The binder covered a largely nonpolar helical surface on a CBS domain-containing protein from Myxococcota, together with the polar loops beside it and a second patch rich in leucine.

Target sequence: MPLVRDIMNPKLLYIRDGDRLGLARRQILRFGVTAVPVLDEGHRPVGVVSLRDLADEEDQIKVSVPVATVRADIDVQQGAKELAVTGHHHLVVVDDKGVAVGMVSSIDFVRALVGVEVTHPEQFDDF

The starting design was a 67-residue minibinder that met this surface with its second and third helices.

Starting sequence: MSKYEEALELIEKVKKVASPKMRRIVEEIEEQMKKRGDLSDEELAIIVDGLEEILEFYRLRRKLEQQ

A model of the two together, with the target as the first chain:
């Protein structure tokens, strides 16, 4: 059974806690990602900025909390169940110390479940 | 309507709006779904959720580009 770390995108785009949230907007729109985690000084997730957050038409970008995470060492079926419980389309992947090591989305789980190879480009692409 | 049928309808919607790259990905997903025959309702719900994410991405990106 594949593990979450086997399907995640390990090239994590992120912003630091305290960064201007416009950096997350730029990453989402420029690189075609659906969400960007906000990390603290220990590289632990403290929030997420998502495409939906940008589209809510508020004057300021909102950070979603609590952050939805998943362990890198759980199997894909368990990871997909955890994603479904959150009502989100993405999870920040963490190691056993809670450090962010990647990102996984609903489509990554779909590809893994149907037996389609999950690949992430060396550079980010638009959908 | 079954979850399998719901997923097929979502795939057709994605094909209408998606980039060529994403269109090929969902075509591959469709092909494997038809081969599998053994997908549980839980697995199909995950597939539906992922396809809805793709549609939401294109809708929201288009909305932001029109601003």
């Amino acid at each position: 059974m594949p593990l979450v770390r086997d399907i995640m995108n390990p090239k994590l785009l992120y912003i630091r806690d305290g960064d201007r949230l416009g950096l997350a907007r730029r990453q989402i729109l420029r690189f075609g990602v659906t969400a960007v985690p906000v990390l603290d000084e220990g590289h632990r997730p403290v929030g997420v900025v998502s495409l939906r957050d940008l589209a809510d038409e508020e004057d300021q970008i909102k950070v979603s909390v609590p952050v939805a995470t998943v362990r890198a060492d759980i199997d894909v079926q368990q990871g997909a169940k955890e994603l479904a419980v959150t009502g989100h389309h993405h999870l920040v992947v963490v190691d056993d110390k809670g450090v962010a090591v990647g990102m996984v989305s609903s489509i990554d789980f779909v590809r893994a479940l149907v037996g389609v190879e999950v690949t992430h480009p060396e550079q980010f692409d638009d959908f | 309507m079954s979850k399998y049928e719901e997923a097929l309808e979502l795939i057709e919607k994605v094909k209408k709006v998606a980039s060529p790259k994403m269109r090929r990905i969902v075509e591959e997903i469709e092909e494997q779904m038809k081969k599998r025959g053994d997908l549980s309702d839980e697995e199909l719900a995950i597939i539906v959720d992922g396809l809805e994410e793709i549609l939401e991405f294109y809708r929201l990106r288009r909305k932001l580009e029109q601003q």

All structures and binding effects described here were computed rather than measured, however plausible they may seem. Each step mutated the best binder so far, called the reference, and mutations were carried forward only where stated.

The first step made R36P/I47L/E53D. Loop residue R36 had hydrogen-bonded to the backbone of target L113, while in helix 3, I47 touched target V110 and V114, and E53 met target H89 and S106. Predicted binding was reduced. D53 kept both partners, but P36 lost the hydrogen bond and L47 reached only V110, so a looser hold on that target helix may have been responsible.

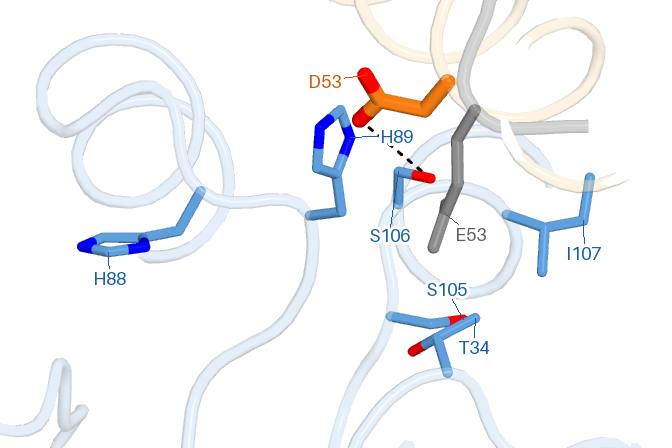
E53D near target H89 and S106, with the old side chain gray, the new one orange and target residues blue. Each close-up shows one of several predicted models, with close polar atoms joined by dashes; the discussion ignores those that don't recur across predictions.

In K21Y/I54T, the helix 2 lysine had only grazed target P121 and D125, and the helix 3 isoleucine had rested on target I107. The modelled interaction got stronger, and both mutations were kept. Y21 lay against P121 and hydrogen-bonded to the backbone of target T119, whereas T54 scarcely reached I107. Aromatic rings pack well against proline, making tyrosine the likelier contributor, although neither mutation was tested alone.

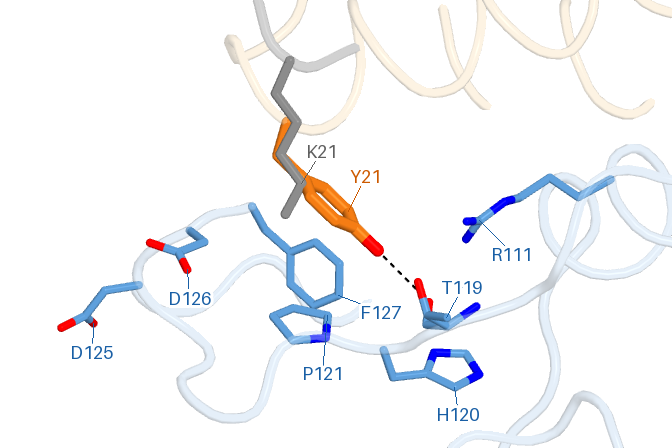
K21Y beside target T119 and P121.

Next came I29L/L51I/Q67N. I29, in helix 2, had nestled among target I107, V110, R111 and V114, while binder L51 and Q67 brushed target I107 and D56, respectively. The combination was predicted to destabilize the complex. L29 retained only V110 and V114, and the other two lost their light contacts. Leucine is as large as isoleucine, but its different branching perhaps fitted less well.

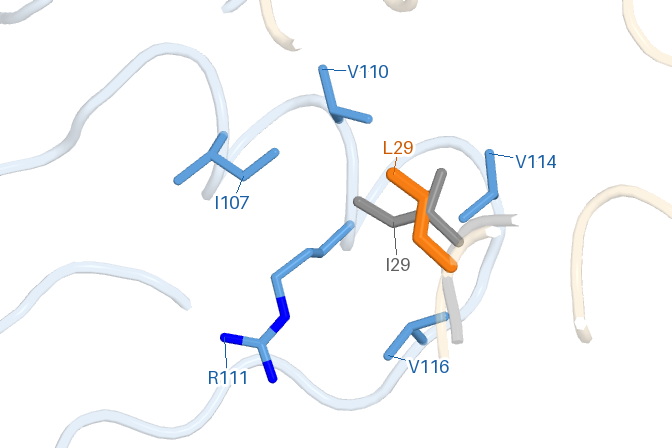
I29L among target I107, V110, R111 and V114.

Y21F/L64D altered the tyrosine at target T119 and P121, and a helix 3 leucine touching target L29. Predicted binding fell sharply. F21 stayed on P121 but, lacking the hydroxyl, lost the hydrogen bond. D64 formed a salt bridge with target R25 and lay against target L51, while binder E56 lost its bridge to target R52. Both the missing bonds and a charge beside leucine could have been costly.

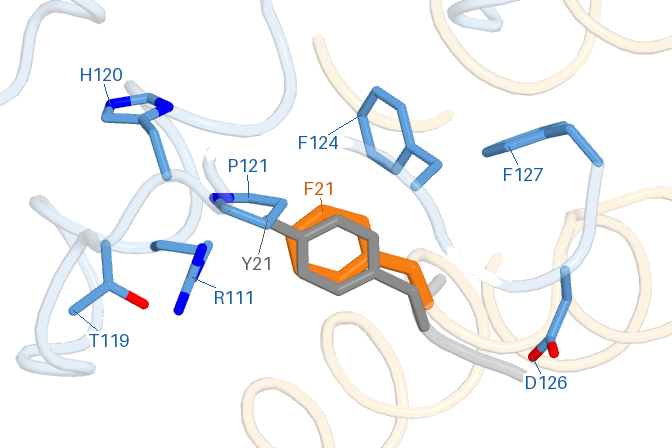
Y21F beside target T119 and P121.

I46F/Y58M changed two helix 3 residues: I46 had contacted target A80 and L113, and Y58 had skimmed target F127. Predicted binding improved, and this design became the reference. F46 added target F109 and V110 to the existing partners, while M58 made no lasting contact. The larger ring probably filled the nonpolar space between two target helices more completely.

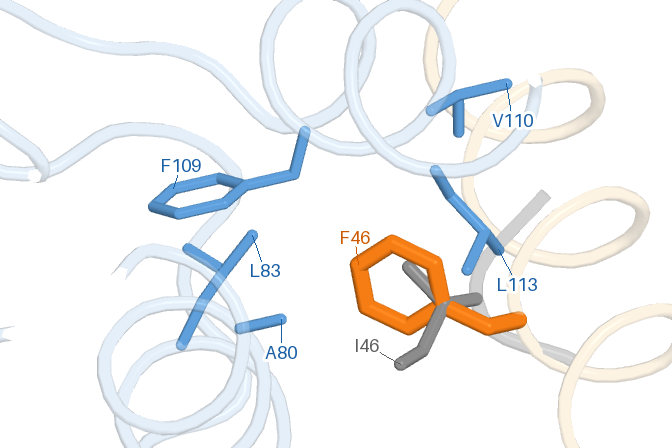
I46F among target A80, F109, V110 and L113.

In E43A/G50S, also on helix 3, the glutamate had leaned on target L113, and the glycine had lain just within reach of target S106, I107 and V110. Predicted binding was essentially unchanged. S50 settled against S106, but A43 and binder I47 both lost L113, so small gains and losses may have cancelled.

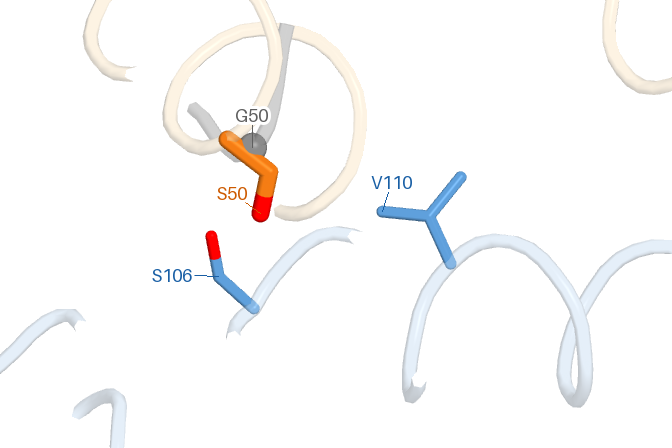
G50S near target S106 and V110.

E6R/E43A paired the same truncation beside target L113 with a charge reversal in helix 1, where E6 had no stable partner on the target. The modelled interaction stayed about as strong. Neither new residue engaged the target, suggesting that the E43 contact mattered little.

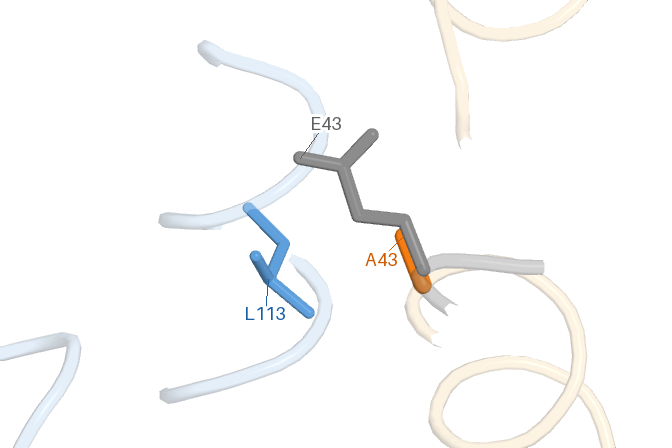
E43A beside target L113.

E28F/E43A/F57V again shortened E43. It also replaced E28 in helix 2, which bridged to target R111 and touched target V116, and F57 in helix 3, which contacted target T34, L51, R52 and H89. The modelled interaction got much weaker. F28 kept V116 without the salt bridge, V57 reached only T34 and L51, and A43 made no contact. Since E43A had been tolerated, the lost charge pair or the smaller residue at 57 was the likely cause.

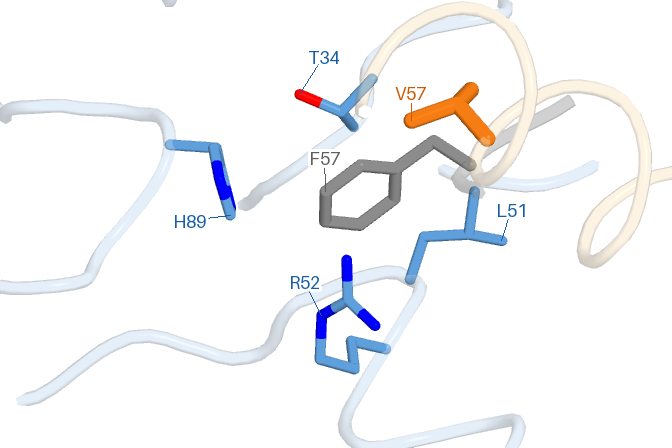
F57V among target T34, L51, R52 and H89.

E6R/G50S/E53Q combined two earlier mutations with a change to E53, which had hydrogen-bonded to target H89 and S106. The set was predicted to stabilize the complex, and all three were carried forward. S50 now hydrogen-bonded to target S106 and the backbone of S106 and I107. Q53 bonded to target R52 while resting on H89, and R6 remained off the interface. As E6R and G50S had brought no gain alongside E43A, the benefit plausibly came from glutamine, or from its leaving S106 free for the serine.

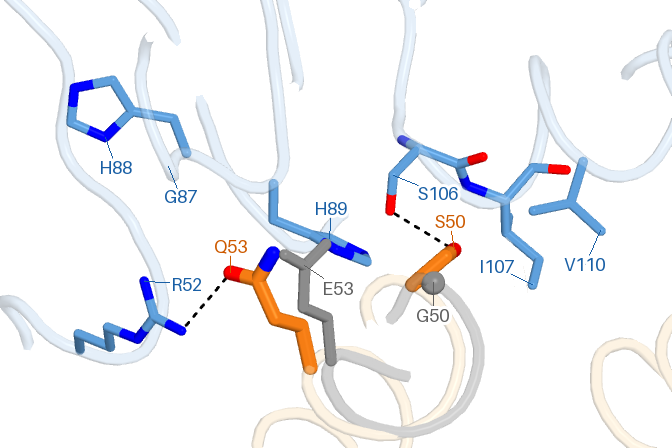
E53Q and G50S near target R52, H89, S106 and I107.

In I25F/E28L/M58N, helix 2 residues I25 and E28 had held target R111 by packing and by charge, respectively, and M58 had grazed target T34. Predicted binding was greatly reduced. F25 still met R111 and N58 brushed target F127, but L28 kept only target V116. The broken salt bridge was again a suspect, though binder Q53 also lost its bond to target R52.

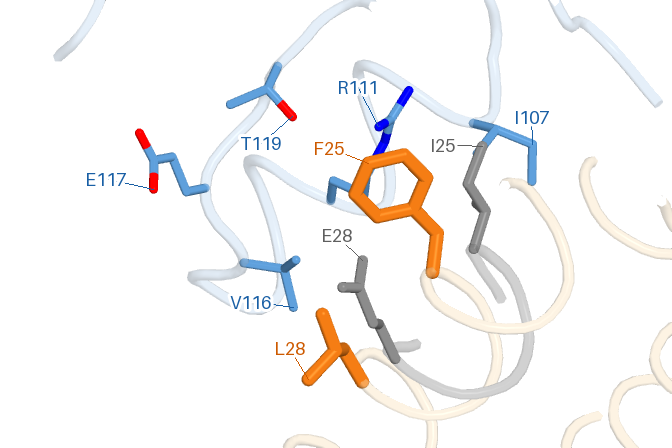
I25F and E28L near target R111 and V116.

I29K/L39M/E43R involved I29, against target I107, V110 and R111, loop residue L39, against target V114, and E43, against target L113. The mutations were predicted to destabilize the complex severely. The binder could not be placed reliably, so its new contacts were unknown. A lysine among nonpolar side chains and next to an arginine offered one possible explanation.

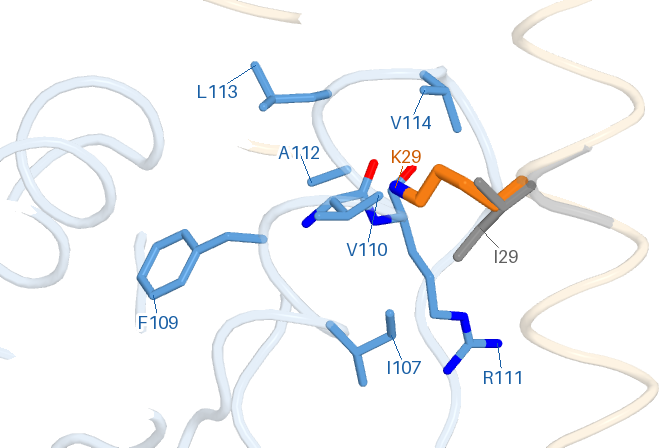
I29K laid onto the reference pose, near target I107, V110 and R111.

F46I/F57G replaced two rings. F46 by now touched target A80, L83, A84, S106, F109, V110 and L113, while F57 lay on target T34, L51, R52 and H89. The modelled interaction became far weaker. I46 held only A80 and L113, and G57 hardly met the target. Lost packing at both sites probably contributed, and glycine may also have loosened the helix.

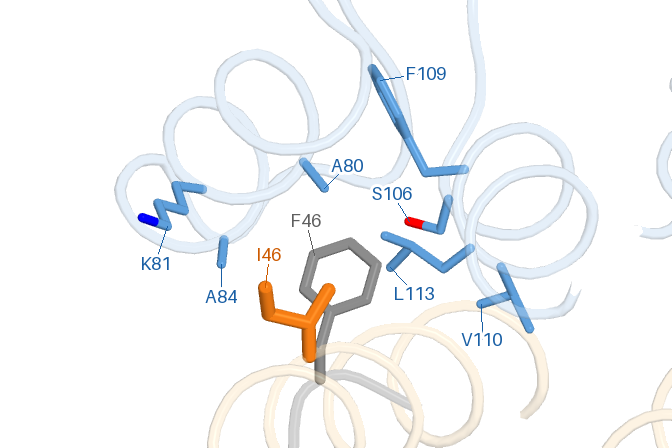
F46I among target A80, A84, F109, V110 and L113.

L39T/L51K changed two binder leucines, the first resting on target V114 and the second just reaching target I107. Predicted binding dropped steeply. No dependable bound arrangement emerged, so contacts could not explain the result. Binder L51 may have supported the binder's own fold in a way that lysine could not.

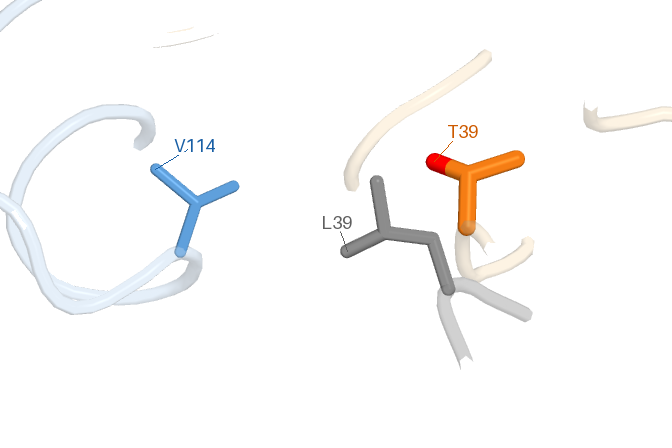
L39T beside target V114.

I29Y/L60Y enlarged the isoleucine at target I107, V110 and R111, and a helix 3 leucine at target L51 and R52. The pair was predicted to destabilize the complex markedly. Y60 kept its partners, adding target A55 and a hydrogen bond to R52, but binder Q53 lost its own bond to that arginine and Y29 retained only V110. The site around position 29 again appeared sensitive to shape.

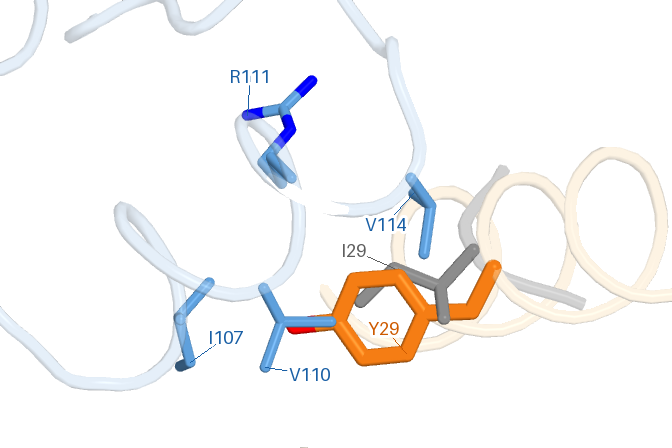
I29Y among target I107, V110, R111 and V114.

L39T/R61Y revisited the leucine on target V114 and replaced R61 in helix 3, which had bonded to the backbone of target I28 and touched target L51 and F127. Predicted binding held about level. T39 lost its contact, while Y61 bonded to the backbone of target L29 and lay against target L29, G32, L51 and F127. Tyrosine apparently did much the same job as arginine, and the tolerance of T39 here cast suspicion on L51K in the earlier pair.

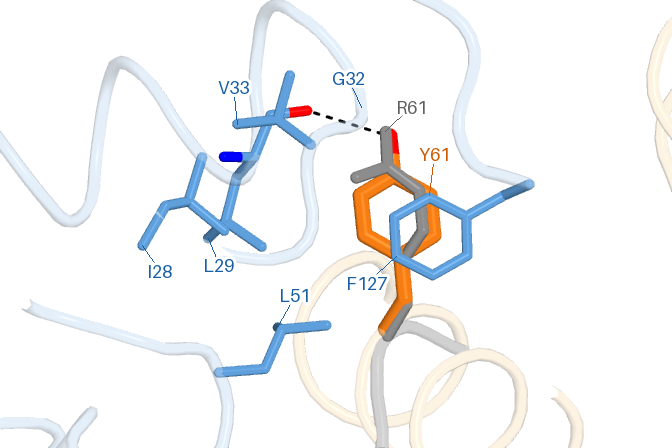
R61Y near target I28, L29, G32, L51 and F127.

In E42M/F57L, the helix 3 glutamate had brushed target K81, and the ring had covered target T34, L51, R52 and H89. The modelled interaction showed no clear change. M42 made no persistent contact, and L57 kept every partner except R52. Unlike valine or glycine, leucine still packed against H89, which suggested that sufficient nonpolar reach mattered more than aromaticity.

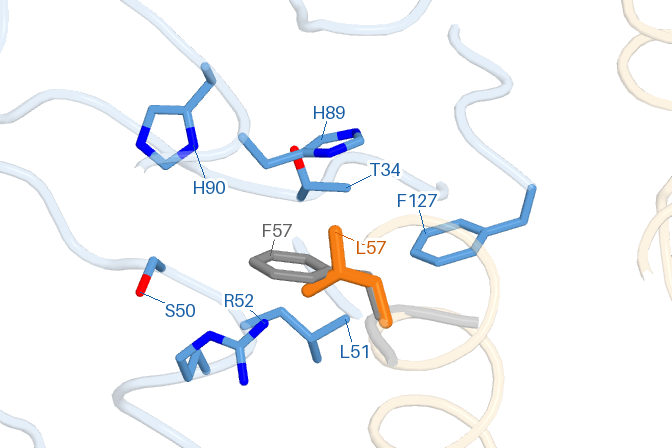
F57L among target T34, L51, R52 and H89.

M33K/F46K/R61L changed a helix 2 methionine grazing target V114, the ring between target A80 and L113, and the arginine bonded to target I28. Predicted binding was drastically reduced, and the binder's position became uncertain. Burying a charge in the nonpolar site of F46 seemed the likeliest cause, although the three mutations were not separated.

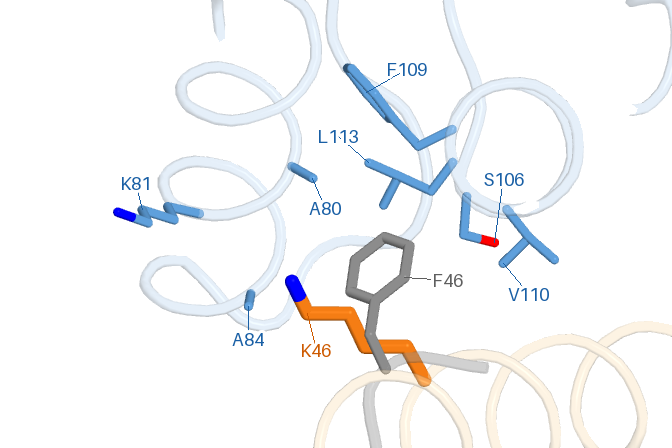
F46K near target A80, F109, V110 and L113.

The best design overall carried E6R/K21Y/I46F/G50S/E53Q/I54T/Y58M. Its predicted binding was much improved over the start, and its interface was modelled with confidence.

Final sequence: MSKYERALELIEKVKKVASPYMRRIVEEIEEQMKKRGDLSDEELAFIVDSLEQTLEFMRLRRKLEQQ

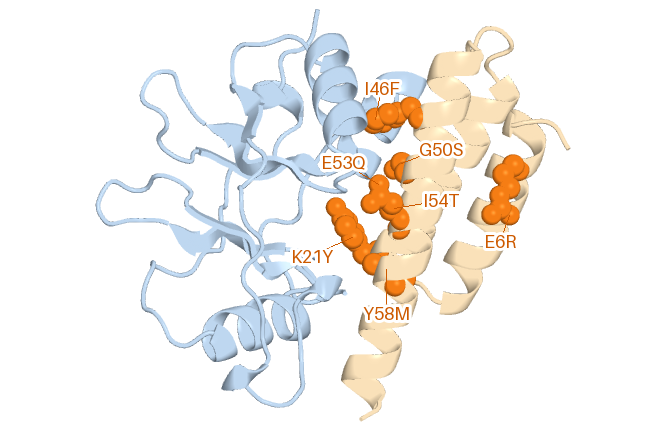
The final complex, with the target pale blue, the binder pale orange and side chains that differ from the start as orange spheres.

The predictions favored a nonpolar centre, with phenylalanine at binder position 46 between the target helices bearing A80 and L113, isoleucine at 29 against target I107 and V110, and phenylalanine or leucine at 57 reaching target L51 and H89. Around it they favored specific polar partners: tyrosine at 21 by target T119 and P121, glutamate at 28 opposite target R111, and serine at 50 with glutamine at 53 to engage target S106 and R52. Binder positions 6, 42 and 43 appeared permissive, and 61 accepted tyrosine.

Because mutations came in groups, the changes to avoid remained inferences. The predictions disfavored designs that placed a charge at binder positions 29, 46, 51 or 64, reshaped I29, shrank 46, cut 57 down to valine or glycine, or removed the Y21 hydroxyl or the E28 charge.